# Substitutions in a nanobody against a halobacterial helix-turn-helix regulator

The target is a helix-turn-helix transcriptional regulator from Halobacteria.

Target sequence: MNDLTGFQRDLLFVCAGHDHPSGQDIKAHIEEYLGGEVNNGRLYPNLDILVEAGLVEKGTLDQRTNYYELTEEGRRAIRQRWAWERRQHSRASDARSDNTVGSSAD

Starting nanobody, numbered sequentially along the chain: QVQLVESGGGLVQAGGSLRLSCAASGSTSGIDTVGWYRQAPGKERELVAAIVLSNDHPYYADSVKGRFTISRDNAKNTVYLQMNSLKPEDTAVYYCAADEEDEVSPYWGQGTQVTVSS

Predicted complex (target, then binder):
């Protein structure tokens, strides 16, 4: 997770939120989030990086359509990132350290 | 602002080679991906190759795999497209585009003509 760019991290979360999304499904969702167009020349190379990192697997929906789905390692990376983010947002509340992270991450 | 200038286009015989350059200038530190696109008359612009600058990860369209190689020179802020075994079907205007981390709209170069004669 920490060795990903912000865009790669956003793509990983889009993959997490959808069932067997195609590259064009992911494009539509990331464009909605960013509020603008995303070139295929940005989208696909960065998806390939997630696949090579073992966070996403590329499969086949049909002979011409691939899908991208989180691996177990990808799901773990998402959970770890969520836990870290929750700790950052709640650090002013020391009495709550670790209590909410464990119960809300899953 | 980022400015992109393509060069290296020209006329070449089928089976020949050309090397395209995309030189970037201006505020370039935020660029995360550089891609080469091409457009033939009456056709849509299509992705040819791209490189992710964080780790120099290359990507190629199926139509050019094994024939084209994308690379960069960090010291010169320049991305190259080595085009080998050129075919008449590769004839197009070639554009480079740079995508910035904090900007959604890409920057585009002016284009360079590649013509492959049979």
């Amino acid at each position: 997770m920490n060795d990903l760019t912000g865009f790669q991290r956003d793509l990983l979360f889009v993959c997490a939120g959808h069932d067997h999304p195609s590259g064009q499904d992911i494009k539509a969702h990331i464009e909605e989030y960013l509020g603008g167009e995303v070139n295929n020349g940005r989208l696909y190379p960065n998806l390939d990086i997630l696949v090579e990192a073992g966070l996403v697997e590329k499969g086949t929906l049909d002979q011409r359509t691939n899908y991208y789905e989180l691996t177990e390692e990808g799901r773990r990376a998402i959970r770890q990132r969520w836990a870290w983010e929750r700790r950052q947002h709640s650090r002013a509340s020391d009495a709550r350290s670790d209590n909410t992270v464990g119960s809300s991450a899953d | 602002q980022v400015q992109l200038v393509e060069s290296g286009g020209g006329l070449v015989q089928a089976g020949g080679s050309l090397r395209l350059s995309c030189a970037a200038s201006g505020s370039t530190s935020g660029i995360d991906t550089v891609g080469w696109y091409r457009q033939a008359p009456g056709k849509e612009r299509e992705l040819v190759a791209a490189i992710v600058l964080s780790n120099d990860h290359p990507y190629y369209a199926d139509s050019v795999k094994g024939r084209f190689t994308i690379s960069r020179d960090n010291a010169k802020n320049t991305v190259y497209l080595q085009m080998n075994s050129l075919k008449p079907e590769d004839t197009a205007v070639y554009y480079c585009a740079a995508d910035e981390e904090d900007e959604v709209s890409p920057y585009w170069g002016q284009g360079t003509q590649v013509t492959v004669s049979s």

All structures and changes in binding here come from computation, not measurement.

## V104→L

V104→L, in CDR3 of the nanobody, leaves predicted affinity essentially unchanged. Both side chains rest against G36 in a target loop. Glycine offers only backbone to lean on, and leucine's extra carbon finds no new partner. The starting design remains the current lead.

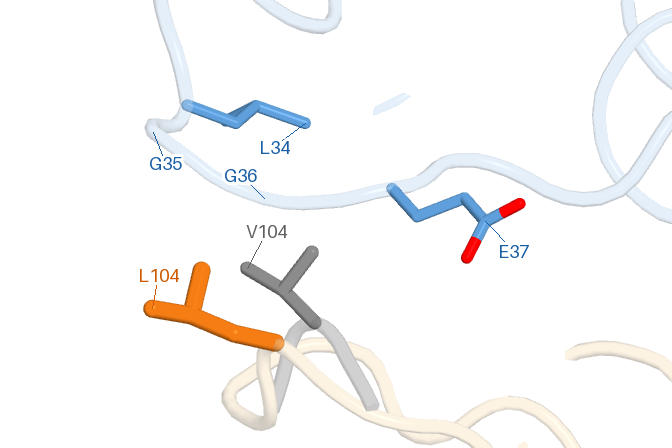
V104→L beside target L34, G35, G36 and E37, with the old side chain gray, the new one orange and target residues blue. Dashes in these pictures mark polar contacts in a single prediction; a bond that most other predictions lack is treated as absent in the text.

## D99→R and E101→D

Together, D99→R and E101→D in CDR3 are predicted to diminish binding sharply. In the current lead, D99 lies against target R42, and E101 grazes target G6 and R42. The variant cannot be placed reliably on the target. Repulsion between two arginines is a plausible cause, but this pair cannot separate it from the shortening of residue 101. Neither substitution is kept.

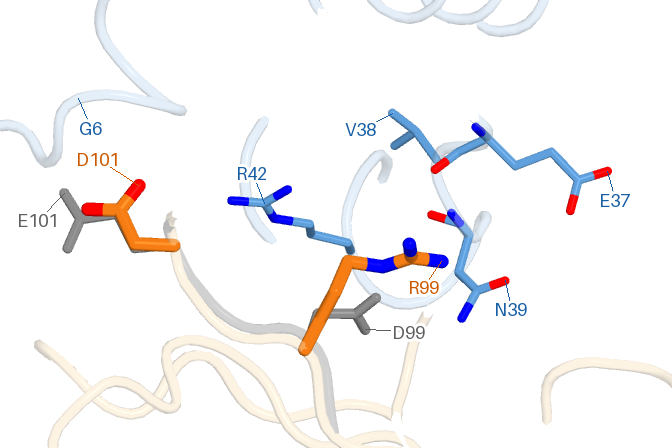
D99→R and E101→D laid onto the earlier design's pose, near target G6, N39 and R42.

## V104→A

With V104→A, the prediction is about level with the current lead. Alanine still meets target G36, and the backbone of binder E103 gains a hydrogen bond to target R42. Since alanine, valine and leucine all serve, this contact seems indifferent to modest changes in size. Valine stays.

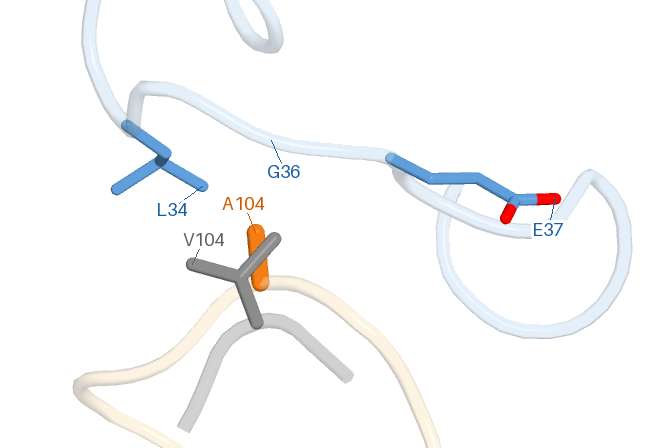
V104→A with target L34, G36 and E37.

## H57→N

H57→N, in CDR2, makes no appreciable difference to expected affinity. Histidine touches I49 and E52 on a target helix and hydrogen-bonds to E52, whereas the smaller asparagine keeps only I49. The histidine's bond therefore seems worth little, perhaps because water can satisfy the carboxylate equally well. The substitution is not adopted.

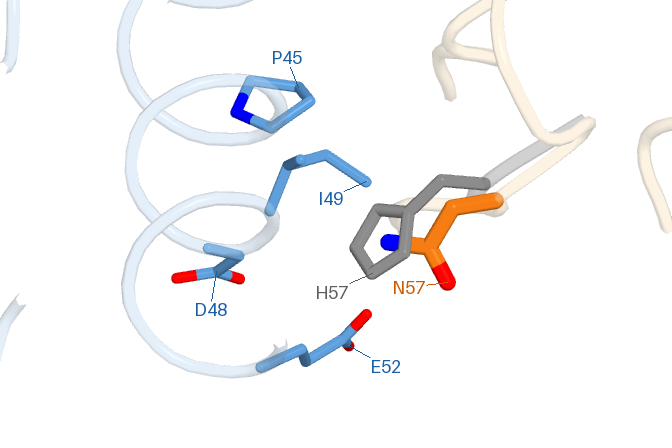
H57→N facing target P45, D48, I49 and E52.

## D99→E

The modelled interface holds steady with D99→E. Glutamate preserves the negative charge and the contact with target R42, and its extra methylene lets it reach target N39 and hydrogen-bond to that backbone. The cost of ordering a longer side chain may cancel the benefit. The current lead keeps aspartate.

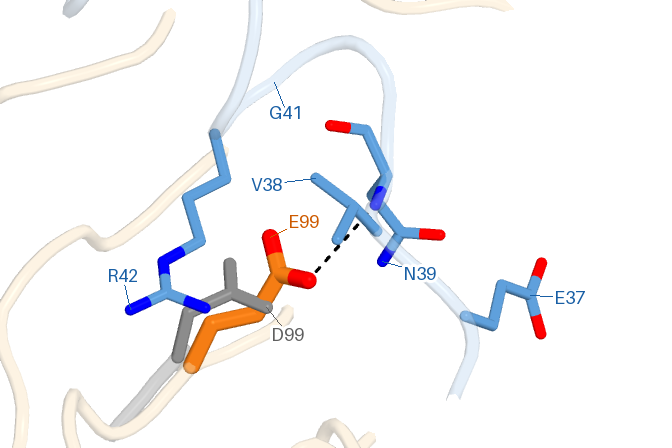
D99→E among target E37, V38, N39, G41 and R42.

## H57→Y

H57→Y is expected to enhance affinity. Tyrosine keeps the contacts with target I49 and E52 and extends to D48, although the hydrogen bond to E52 is absent in this model. Together with the asparagine result, this suggests that covering more of the helix with a large ring matters more than that polar link. The variant becomes the current lead.

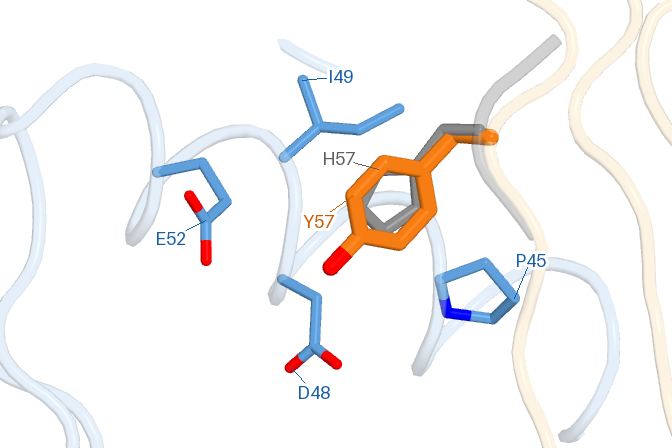
H57→Y alongside target P45, D48, I49 and E52.

## N55→Q and S105→P

The variant combining N55→Q in CDR2 with S105→P in CDR3 comes out ahead in the prediction. Where asparagine only skimmed target I49, the longer glutamine settles against it and hydrogen-bonds to target Q8. S105 had no consistent partner, and proline just brushes target E37, though it may stiffen the binder loop. Meanwhile, target R42 loses its salt bridge with binder D32 and gains a hydrogen bond to the backbone of binder E103.

Glutamine offers the more visible explanation, but the credit cannot be divided. Both substitutions join Y57 in the current lead.

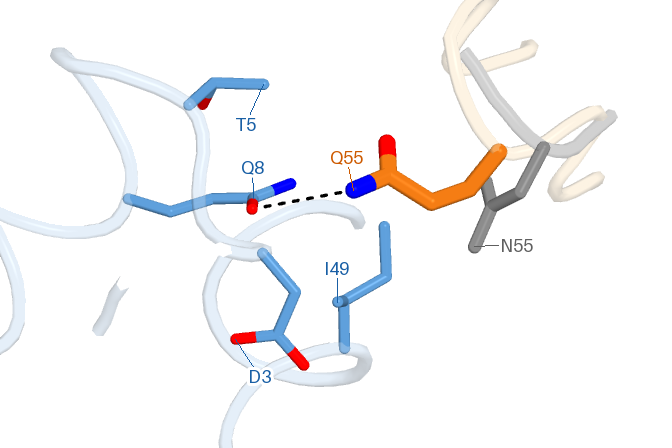
N55→Q near target D3, T5, Q8 and I49.

## S54→G and Y59→H

The modelled interface deteriorates when S54→G and Y59→H are made together in CDR2. Glycine gives up serine's faint contact with target T5. Histidine stays against target Y44 and P45, but exchanges tyrosine's packing against target D48 for a hydrogen bond. Elsewhere, binder D32 regains its salt bridge to target R42 and binder D99 bonds to target N39, while the E103 backbone lets go of R42.

A smaller ring on the helix or a more flexible loop could each account for the loss. Both substitutions are dropped.

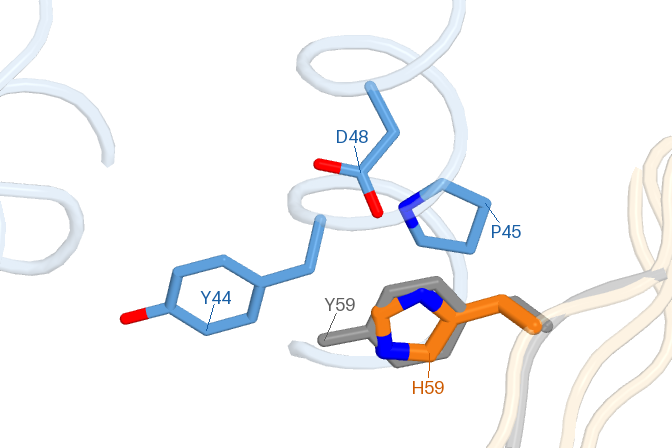
Y59→H with target Y44, P45 and D48.

## V52→S and A97→L

Pairing V52→S in CDR2 with A97→L in CDR3 is expected to reduce affinity greatly. Valine fits against the nonpolar side chains of target P45 and I49, while the small, polar serine hardly reaches I49. Leucine at 97 remains as marginal to target N39 as alanine was. Binder Y37 also loses its contact with N39, and hydrogen bonds disappear between binder E100 and target R42 and between binder E101 and target G6.

Lost hydrophobic packing is a likely contributor, but the added bulk at 97 might also displace CDR3. The current lead is retained.

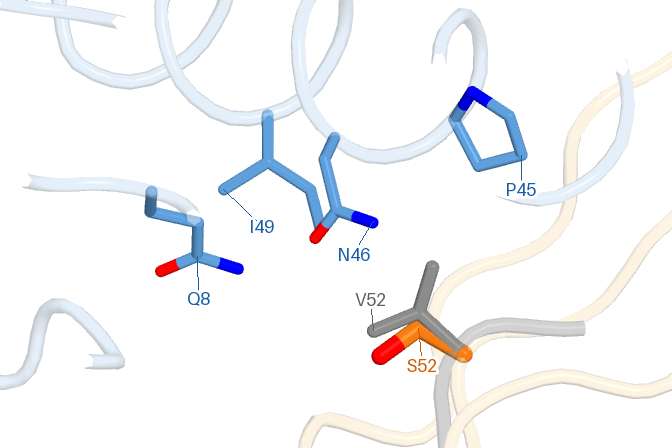
V52→S amid target Q8, P45, N46 and I49.

## E103→Y and P105→S

E103→Y, combined with the reversion P105→S, has little net effect on predicted binding. Residue 103 loses its backbone hydrogen bond to target R42, and serine, like proline, only grazes target E37. The binder gains the D32 salt bridge to target R42 and a D99 hydrogen bond to target N39, but loses the links from its E101 to target G6 and its W108 to N39. These exchanges may roughly balance. E103 and P105 stay.

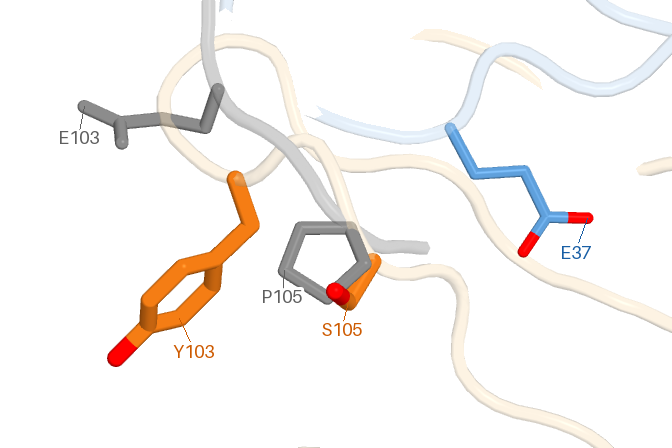
E103→Y and P105→S with target E37.

## D99→N

D99→N comes out even with the current lead in the prediction. The neutral amide still lies against target R42 and adds a hydrogen bond to target N39, which also bonds to binder Y37 while losing contact with binder W108. A negative charge at 99 thus appears dispensable, even beside an arginine. The variant is not carried forward.

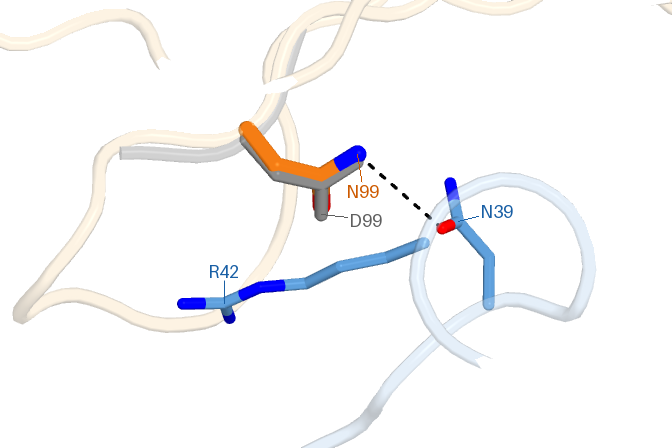
D99→N next to target N39 and R42.

## Y57→L

Y57→L falls far behind in the prediction. In the current lead, tyrosine spans target P45, D48, I49 and E52, whereas leucine reaches only I49. Hydrophobicity alone is evidently insufficient, and a flat ring seems to suit this helix face. Lost coverage may not be the whole story, since asparagine also touched only I49 and matched histidine in the starting design. Leucine may additionally sit poorly beside the two carboxylates, to which it cannot hydrogen-bond. Tyrosine is kept.

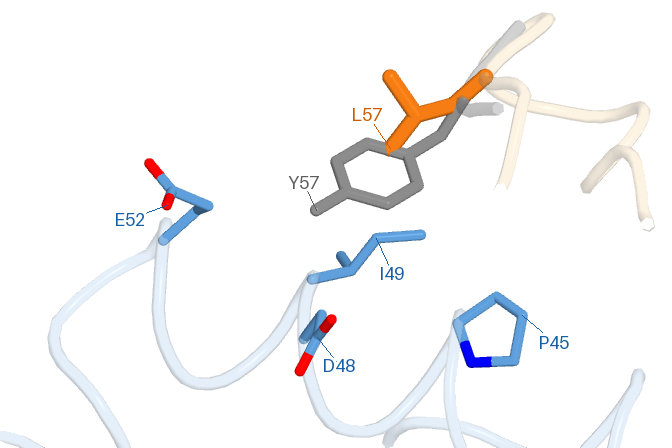
Y57→L opposite target P45, D48, I49 and E52.

## D99→E in the Q55, Y57, P105 background

Made in the current lead, D99→E again leaves expected affinity about where it was. Glutamate keeps the contact with target R42 and now hydrogen-bonds to both the backbone and the side chain of target N39. As with asparagine, extra bonds to N39 bring no evident return, so aspartate remains.

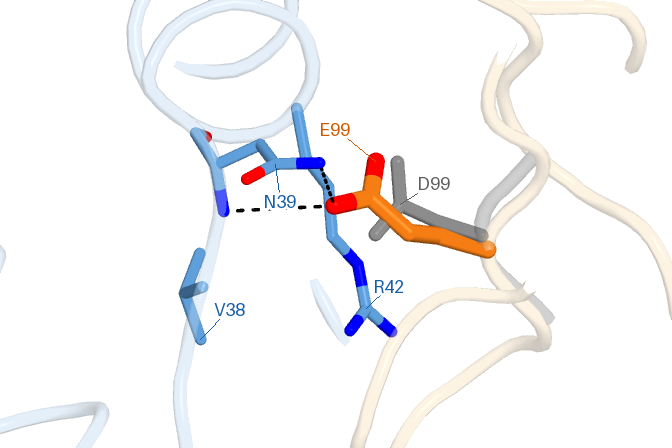
D99→E with target V38, N39 and R42.

## D99→R

On its own, D99→R is predicted to diminish binding severely. Aspartate sat against target R42, but with arginine the model finds no dependable binding arrangement. This substitution could therefore have sufficed to spoil the earlier pair with E101→D. Because aspartate, glutamate and asparagine are all tolerated, the likely trouble is positive charge, excess bulk or both beside R42. The variant is discarded.

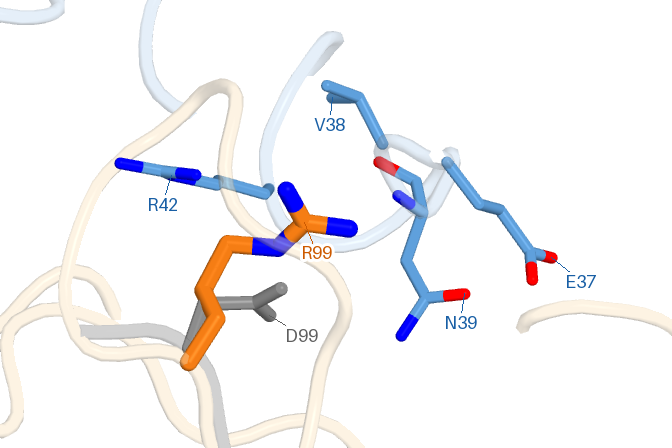
D99→R superimposed on the earlier design's pose, with target E37, V38, N39 and R42.

## E103→R

E103→R is predicted to boost binding. Both residues hydrogen-bond to target R42 through their backbone, so the direct contacts do not explain the gain. One possibility is longer-range electrostatics: the target is acidic overall, as is this stretch of CDR3, and reversing a charge could ease their repulsion. The variant becomes the current lead.

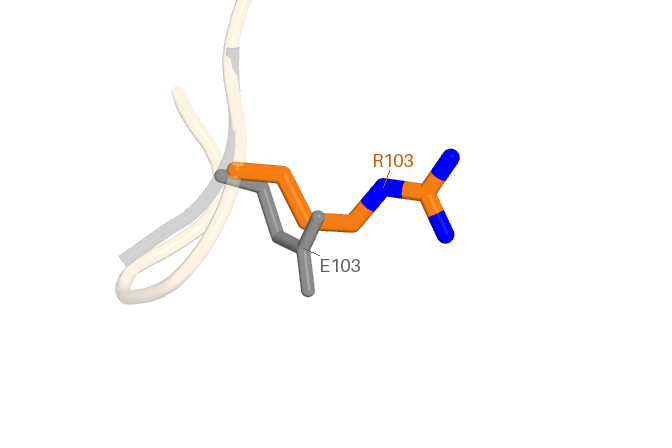
E103→R, with no target residue close enough to be drawn.

## P106→Y

P106→Y, in CDR3, is expected to reduce affinity. Proline only skirts target E37 and N39, while tyrosine presses against both and hydrogen-bonds to E37. The binder also gains the D32 salt bridge to target R42 and a D99 bond to N39. However, binder L47 parts from target N40, binder W108 from N39, and the backbone of binder E101 from R42. Proline may maintain a loop shape that supports those wider contacts, and it is retained.

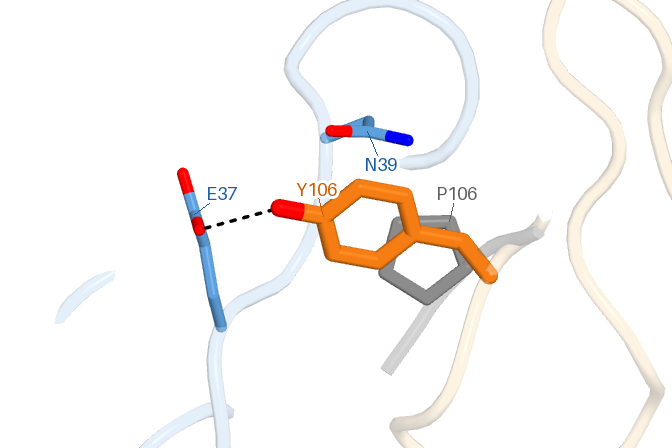
P106→Y beside target E37 and N39.

## The final design and what the target wants

The best design carries N55→Q, H57→Y, E103→R and S105→P. It comes out far ahead of the starting nanobody in the prediction, with a confidently modelled interface.

Final sequence: QVQLVESGGGLVQAGGSLRLSCAASGSTSGIDTVGWYRQAPGKERELVAAIVLSQDYPYYADSVKGRFTISRDNAKNTVYLQMNSLKPEDTAVYYCAADEEDRVPPYWGQGTQVTVSS

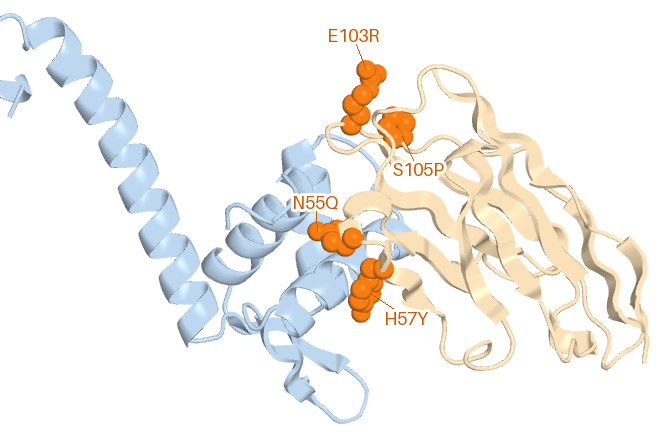
The whole final complex, with the target pale blue, the binder pale orange and side chains that differ from the start as orange spheres.

Along the target helix from Y44 to E52, the predictions favor broad aromatic coverage around a nonpolar contact. Binder Y57 covers target D48, I49 and E52, hydrogen-bonding to both acids in the final model, and binder Y59 covers target Y44, P45 and D48. Binder V52 meets target P45 and I49, while the long amide of Q55 reaches target Q8. The preferences at 52, 55 and 59 rest on paired substitutions and are less certain than that at 57.

Around target R42, the predictions favor a CDR3 that offers backbone hydrogen bonds, here from E100, E101 and R103, with binder T33 and an acid or small amide at 99 alongside. Arginine is preferred at 103, although its side chain has no clear partner. Binder E101 also bonds to the backbone of target G6 and F7. Framework residues Y37, L47 and W108, with A50 of CDR2, hold target N39 to G41, though none was varied. Binder position 104 accepts alanine, valine or leucine against target G36.

The predictions disfavor arginine at 99, leucine at 57 and tyrosine in place of P106, as well as the pairs V52→S with A97→L and S54→G with Y59→H. They show no consistent reward for extra hydrogen bonds to target N39 or for the salt bridge from binder D32. They favor keeping the helix covered and the CDR3 backbone gathered around target R42.